Reading mutations in a minibinder for an Alicyclobacillus peptidase

The target, an ImmA/IrrE family metallo-endopeptidase from Alicyclobacillus, possibly a single domain of it: MEIEKLITAYYRAYNVRYPHEIQLDLFAERLGITVVRMPRPALCGSKRIVIDCRQPPEKQREQLAHELGHRILHSGRQPDMDPLFRGLQEEQTRLFAMYALVPTFMLAPLVSDTPQYYEHQCAYLASIFCVTYKFMRQRLNLFESTNLVRCQ

The starting binder, a helical protein of 93 residues: MSESEFKREVEELLDKMLEENVSPQERIRELLKYINKEPLSDSEREIKKIMKKIYELVKAYYEAKGKEFTDEDEEEFDDKLNDLYIDLAEALD

Structure prediction before any mutation:
Amino acid sequence: MEIEKLITAYYRAYNVRYPHEIQLDLFAERLGITVVRMPRPALCGSKRIVIDCRQPPEKQREQLAHELGHRILHSGRQPDMDPLFRGLQEEQTRLFAMYALVPTFMLAPLVSDTPQYYEHQCAYLASIFCVTYKFMRQRLNLFESTNLVRCQ
Amino acid sequence: MSESEFKREVEELLDKMLEENVSPQERIRELLKYINKEPLSDSEREIKKIMKKIYELVKAYYEAKGKEFTDEDEEEFDDKLNDLYIDLAEALD
């Protein structure tokens, strides 16, 4: 997928190889975007992203990935945006966040080395990548579906 | 109204606008409650100045609604509005 290729190329260029090296604040900075943490709902301006500092670290990372996805893939929103178009825009942003926080090249080896007990695997991987259980569940579902396609 | 009460009310309005996506008409109505009153301090003056910019931007957008807007026009409005919301948040800090 083009989103995955973009993120993989970025991480390769900056020698990001392990989950603990993923620093989305640096990614934002390289795009000329200042990340500001405030006790307010997240908001994306032209040069600033506000992240809600009241949230747990995992949620803040997910929110930042989401807002960066919006800035990179889609610029702004129309006031009368059709609900279907808005849903497609959000889906692409969701995919960006999943690949940015849990890249396939980091995830694949860990899935191969992890026991089959699915609930324990998801919780373990969520802690490794510092994301919520729900986020990792969605990411693993995507990984499983893309592996089936890759067997072609 | 005291400065602290004013700031609390403006923070609540900002949070509502960020979470709920209120209509242009409601944004105009709510902002008018504050921008036409004399500021009690330099801090209140700066906050009201930003609120007036938001009011003017939203009013201009609402008055232009029904004209042909490009996707780029809508994006420019959203960017300007969000930048002003961030300015307001920083001024309240």

The site centres on the target's stretch from Met38 to Val50, where a loop between strands presents Arg40, Leu43 and Ser46, followed by Arg48. The binder meets it mainly with helices 1 and 5. All structures and outcomes here are computed predictions, untested by experiment.

Each mutant is made from, and compared with, the best design so far, called the reference. Mutations are always in the binder.

Problem. How does arginine in place of Asp15, in helix 1, fare?

Solution. The calculation has no real preference, so the reference stays. Asp15 forms a salt bridge with the target's Arg40, whereas arginine finds no lasting contact. That bridge appears dispensable in the starting design.

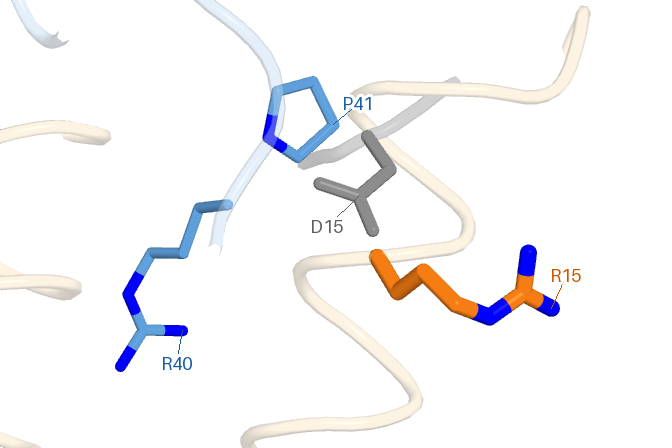
Arginine in place of Asp15 near target Arg40 and Pro41, with the old side chain gray, the new one orange and target residues blue. Only one of the repeated predictions is pictured each time, with dashes for its possible hydrogen bonds; the description keeps to bonds found in a majority of the models.

Problem. What follows from arginine in place of Glu75 and aspartate in place of Ala89, both in helix 5?

Solution. The pair is strongly disfavored and is dropped. Glu75 only grazes the target's Ser75 and Gly76, while Ala89 rests against its Met38 and Arg40. The mutant cannot be placed reliably on the target. A charge beside Met38 may be costly, but either mutation could be responsible.

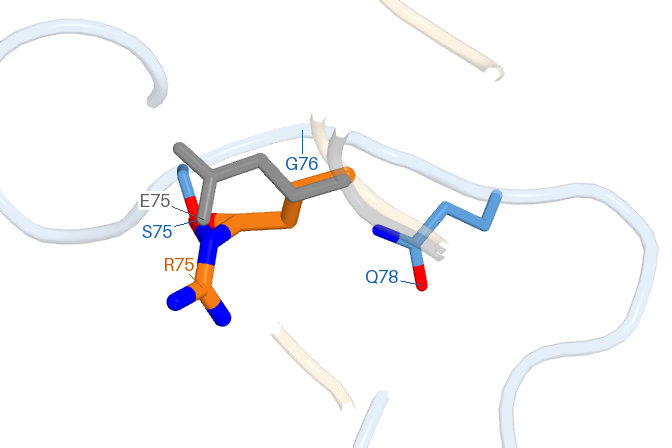
Arginine in place of Glu75, with target Ser75, Gly76 and Gln78.

Problem. What happens with histidine in place of Glu11, tyrosine in place of Ile86 and proline in place of Ala89?

Solution. The calculation strongly disfavors this mutant, leaving the reference unchanged. Glu11 pairs with target Arg40, Ile86 nestles against target Leu43, Arg48 and Val50, and Ala89 lies on target Met38 and Arg40. No dependable binding arrangement emerges afterward. Tyrosine could crowd the site and proline could distort helix 5, though neither is tested alone.

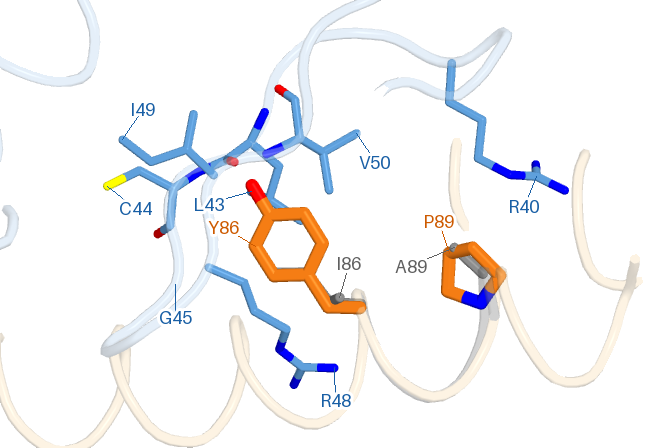
Tyrosine in place of Ile86 and proline in place of Ala89, laid onto the earlier pose beside target Arg40, Leu43, Arg48 and Val50.

Problem. Does alanine in place of Glu74, in the loop before helix 5, matter?

Solution. It is neither favored nor disfavored, and is not kept. Glutamate leans on the target's Pro79, which alanine hardly reaches, and binder Ala89 loses its contact with target Arg40. Neither contact seems essential.

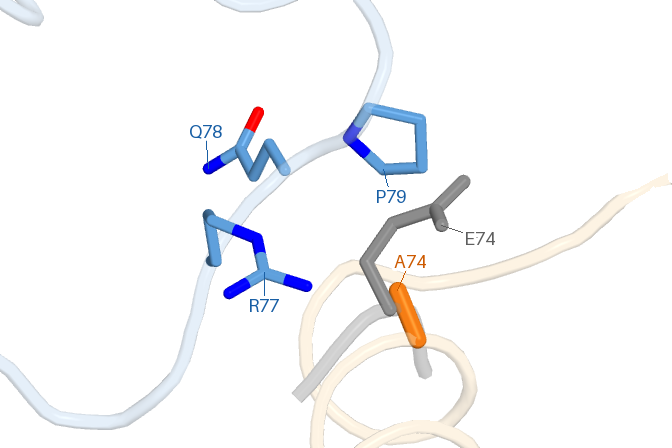
Alanine in place of Glu74, with target Arg77, Gln78 and Pro79.

Problem. What about histidine in place of Lys65, in helix 3?

Solution. The calculation is indifferent, and the reference stands. Neither side chain holds a contact with the target. Binder Asp93 gains a salt bridge to target Arg40, without evident benefit.

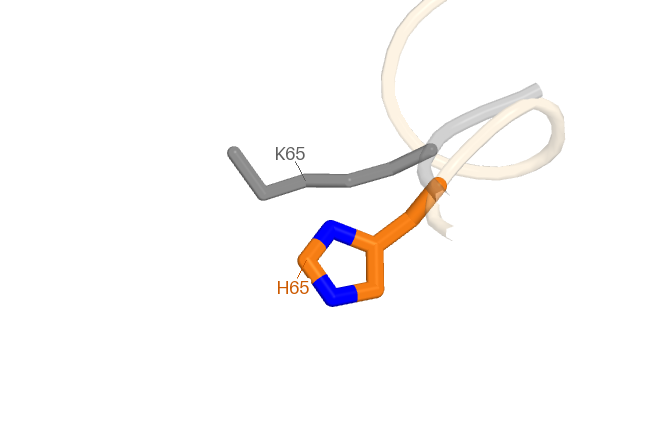
Histidine in place of Lys65, with the old binder laid onto the new pose and no target residue close enough to draw.

Problem. How do aspartate in place of Glu74 and proline in place of Glu75 fare together?

Solution. They are favored, and this mutant becomes the reference. Neither new residue steadily touches the target, and the contacts of position 74 with target Pro79 and of Ala89 with target Arg40 are lost. Contacts therefore do not explain the gain. Aspartate followed by proline often starts a helix well, so the pair may steady helix 5.

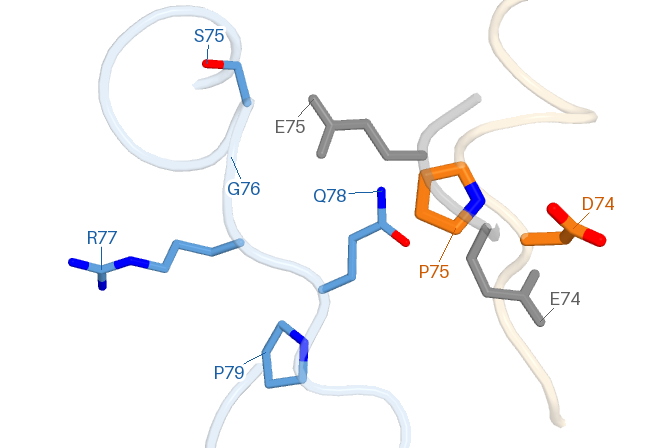
Aspartate in place of Glu74 and proline in place of Glu75, beside target Ser75 through Pro79.

Problem. What is the effect of serine in place of Glu11?

Solution. The calculation favors it, making this the new reference. A salt bridge to target Arg40 gives way to a hydrogen bond, and binder Leu14 now packs against that arginine. The short polar side chain may let helix 1 settle more comfortably around Arg40.

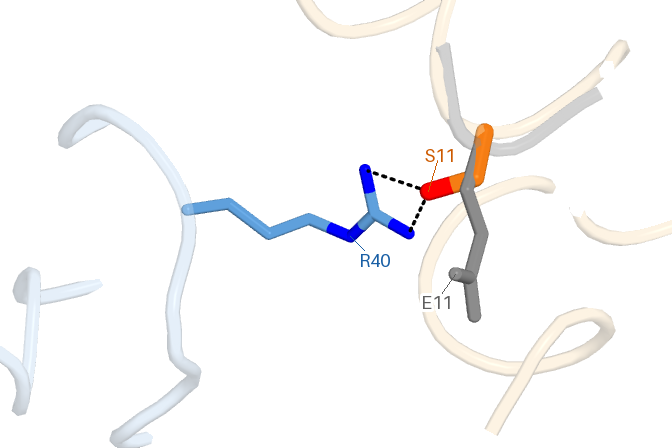
Serine in place of Glu11, with target Arg40.

Problem. What comes of alanine in place of Asp15, glutamate in place of Pro75 and valine in place of Ile86?

Solution. The combination is disfavored and set aside. Alanine gives up the bridge to target Arg40. Pro75, which touches target Pro79 in the current reference, becomes a glutamate that merely brushes target His74. Valine keeps isoleucine's partners, target Leu43, Arg48 and Val50, but may fill the space less well. Binder Asn82 also loses its hydrogen bond to target Cys44. No single cause can be picked out.

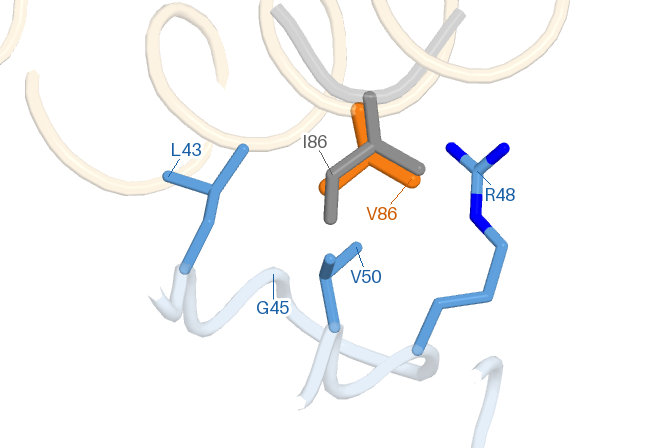
Valine in place of Ile86, with target Leu43, Gly45, Arg48 and Val50.

Problem. How does the binder do with asparagine in place of Ser11 and glutamine in place of Ile86?

Solution. This mutant is heavily disfavored and is discarded. The reference has Ser11 hydrogen-bonded to target Arg40 and Ile86 on the nonpolar patch around target Leu43 and Val50, but the mutant's position on the target is uncertain. Burying a polar amide in that patch is a plausible cause, although asparagine may contribute.

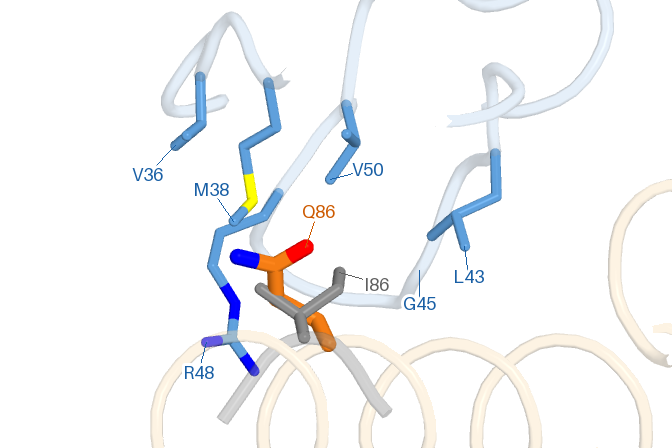
Glutamine in place of Ile86, with target residues including Met38, Leu43, Arg48 and Val50.

Problem. What results from phenylalanine in place of Pro75, histidine in place of Asp83 and glutamine in place of Glu90?

Solution. The calculation strongly disfavors the set, so the reference holds. Phenylalanine loses proline's contact with target Pro79. Histidine retains Asp83's hydrogen bonding to target Ser46 and Arg48 and adds contacts with target Gly45 and Lys47. Glutamine leaves target Met38 and replaces the salt bridge to Arg48 with a hydrogen bond. Binder Asp79 also loses its bridge to target Arg71. Weaker charge pairing may outweigh histidine's added contacts.

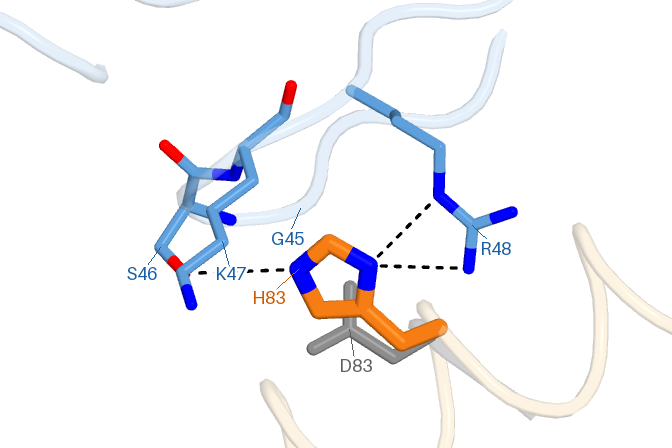
Histidine in place of Asp83, with target Gly45, Ser46, Lys47 and Arg48.

Problem. How does glutamate in place of Asn82, in helix 5, compare?

Solution. It is disfavored and not adopted. Both residues hydrogen-bond to the backbone of target Cys44, but glutamate packs against Cys44 where asparagine packs against Leu43. Despite new contacts elsewhere, a longer, charged side chain seems to suit this uncharged part of the loop less well.

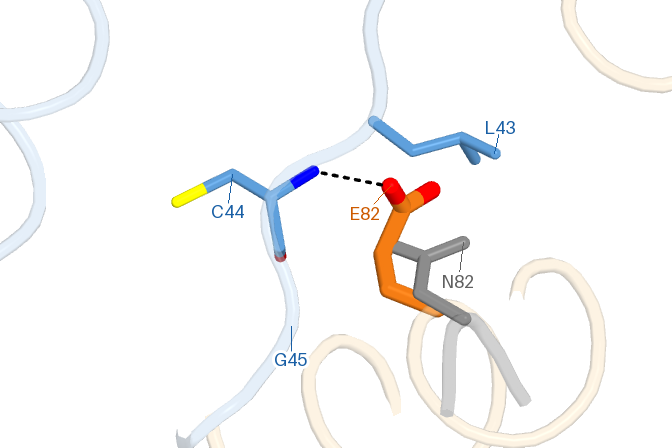
Glutamate in place of Asn82, with target Leu43, Cys44 and Gly45.

Problem. What do serine in place of Asp79, leucine in place of Tyr85 and serine in place of Leu92 do?

Solution. Together they are strongly disfavored, and none is kept. Asp79 lies against target Ser46 and forms a salt bridge with target Arg71, whereas serine scarcely reaches Ser46 and loses the bridge. Position 85 only skims target Leu43 either way, and Ser92 gains a hydrogen bond to target Arg40. The lost bridge is the likeliest explanation, though it is not isolated.

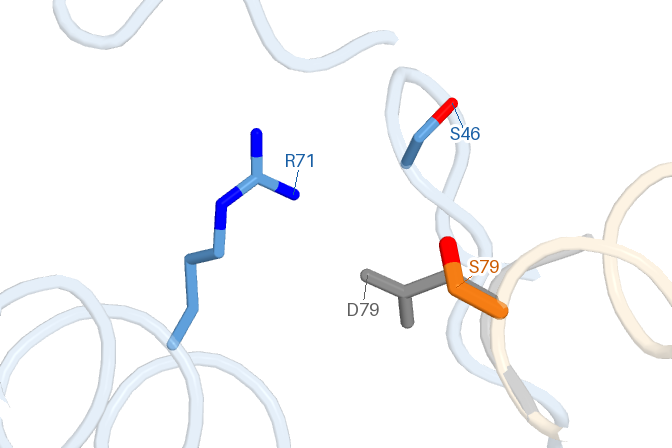
Serine in place of Asp79, with target Ser46 and Arg71.

Problem. What is the outcome with lysine in place of Glu12, alanine in place of Leu18 and tyrosine in place of Glu90?

Solution. The calculation favors this mutant, which becomes the reference. Position 12 has no lasting target contact before or after, and alanine gives up most of leucine's contact with target Pro41 and Leu43. Tyrosine sacrifices the salt bridge to target Arg48 but covers target Val36 as well as Met38. Binder Tyr85 now packs on target Leu43, and Asp15 on target Pro41. An aromatic ring suits the nonpolar strand surface, but the credit belongs to the mutations jointly.

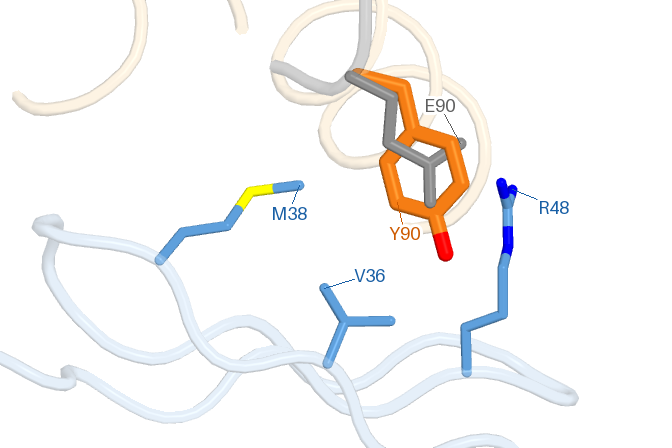
Tyrosine in place of Glu90, with target Val36, Met38 and Arg48.

Problem. How do isoleucine in place of Leu14 and lysine in place of Ala18 perform?

Solution. They are disfavored, and the reference remains. Isoleucine, like leucine here, only grazes target Arg40, while lysine packs on target Leu43, which alanine hardly touches. The contacts offer no clear reason. Isoleucine's branching may suit helix 1 less, or lysine's charge may sit poorly by Leu43.

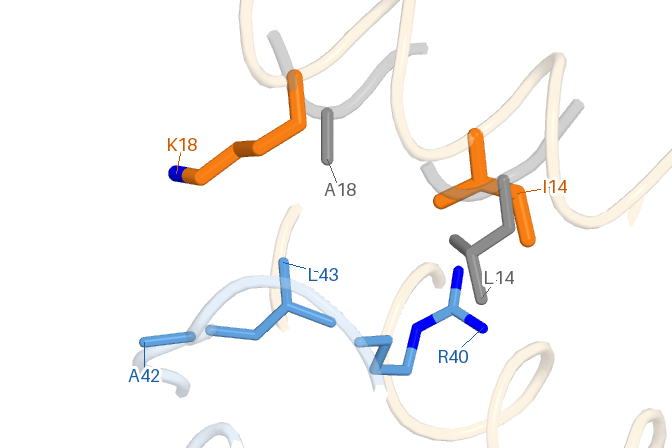
Isoleucine in place of Leu14 and lysine in place of Ala18, with target Arg40, Ala42 and Leu43.

Problem. What changes with glutamate in place of Asp83?

Solution. The calculation disfavors it, so aspartate stays. Glutamate gains a salt bridge to target Arg48 and contacts with target Gly45 and Lys47, but loses the hydrogen bond to the side chain of target Ser46. Binder Asp79 also parts from target Arg71, as it does in the His83 mutant. A larger residue here may push the neighbouring pair out of alignment.

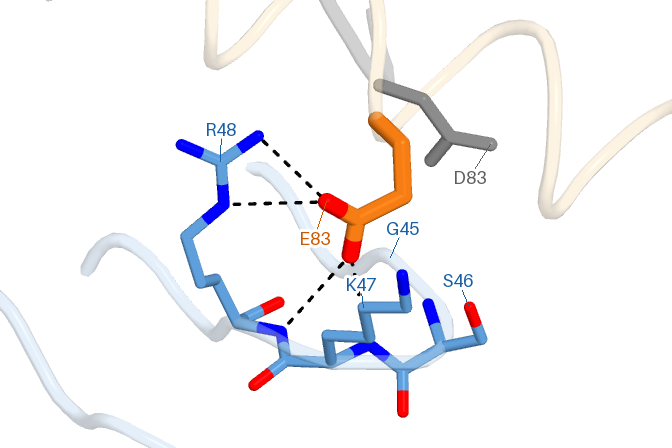
Glutamate in place of Asp83, with target Gly45, Ser46, Lys47 and Arg48.

Problem. How does glutamine in place of Leu14 fare?

Solution. It is disfavored and left behind, even though glutamine hydrogen-bonds to target Arg40, which leucine barely meets. Since isoleucine also appears in a disfavored mutant, leucine's particular shape may matter for the binder's own packing.

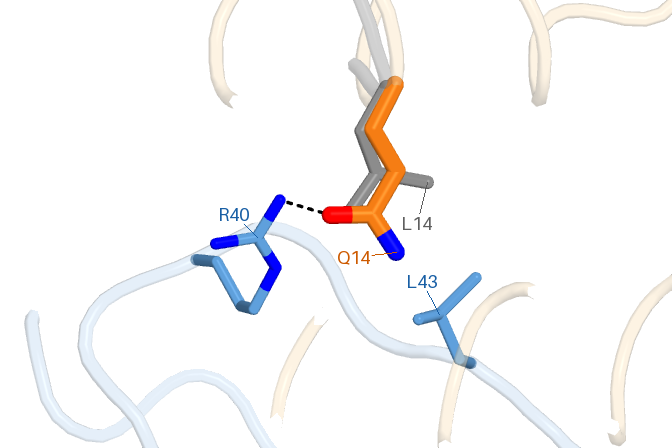
Glutamine in place of Leu14, with the old binder laid onto the new pose beside target Arg40 and Leu43.

Problem. What does tryptophan in place of Asp15 do?

Solution. It is strongly disfavored by the calculation and is not retained. Tryptophan keeps contact with target Pro41 but loses the bridge to target Arg40, and binder Ala89 also comes away from Arg40. Arginine at position 15 loses the same bridge harmlessly in the starting design, so either the bulky ring is the trouble or the bridge matters more in this reference.

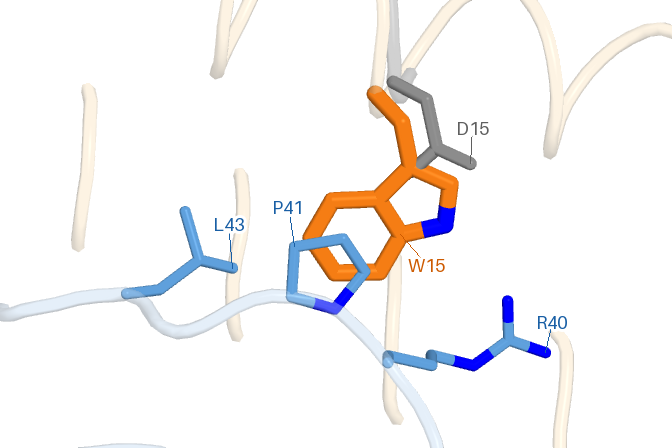
Tryptophan in place of Asp15, with the old binder laid onto the new pose beside target Arg40, Pro41 and Leu43.

The best design overall carries Ser11, Lys12, Ala18, Asp74, Pro75 and Tyr90. The calculation strongly favors it over the start and predicts its interface with confidence.

Its sequence: MSESEFKREVSKLLDKMAEENVSPQERIRELLKYINKEPLSDSEREIKKIMKKIYELVKAYYEAKGKEFTDEDDPEFDDKLNDLYIDLAYALD

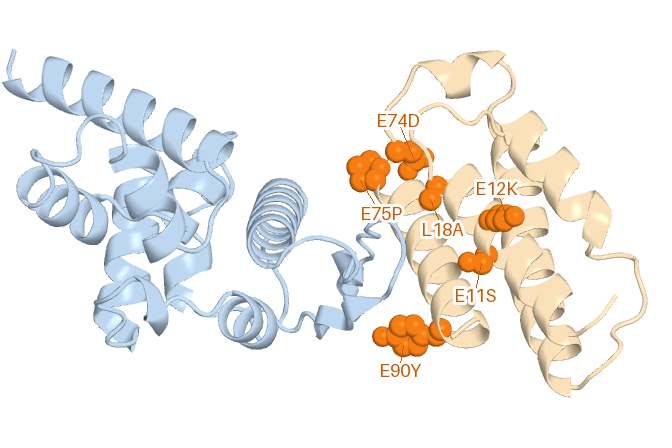
The final complex, with the target pale blue, the binder pale orange and side chains that differ from the start as orange spheres.

For this target, the predictions favor a binder whose helix 5 combines a nonpolar face with well-placed acids. Ile86 covers target Leu43, Arg48 and Val50, flanked by Tyr85 on Leu43, small Ala89 on Met38 and Arg40, and Tyr90 on Val36 and Met38. Binder Asp79 pairs with target Arg71, Asp87 pairs with target Arg48, and short Asp83 hydrogen-bonds to target Ser46. In helix 1, Ser11 and Asp15 meet target Arg40, while Asp74 and Pro75 are favored together at the start of helix 5.

The predictions argue against glutamate at binder positions 82 and 83, glutamine at 14 and tryptophan at 15. Less certainly, because these come with other mutations, they discourage replacing Asp79, Ile86 or Ala89. Added contacts alone are no guide: several disfavored mutants gain them, and the modelled interface appears to depend more on side chains of the appropriate size and chemistry.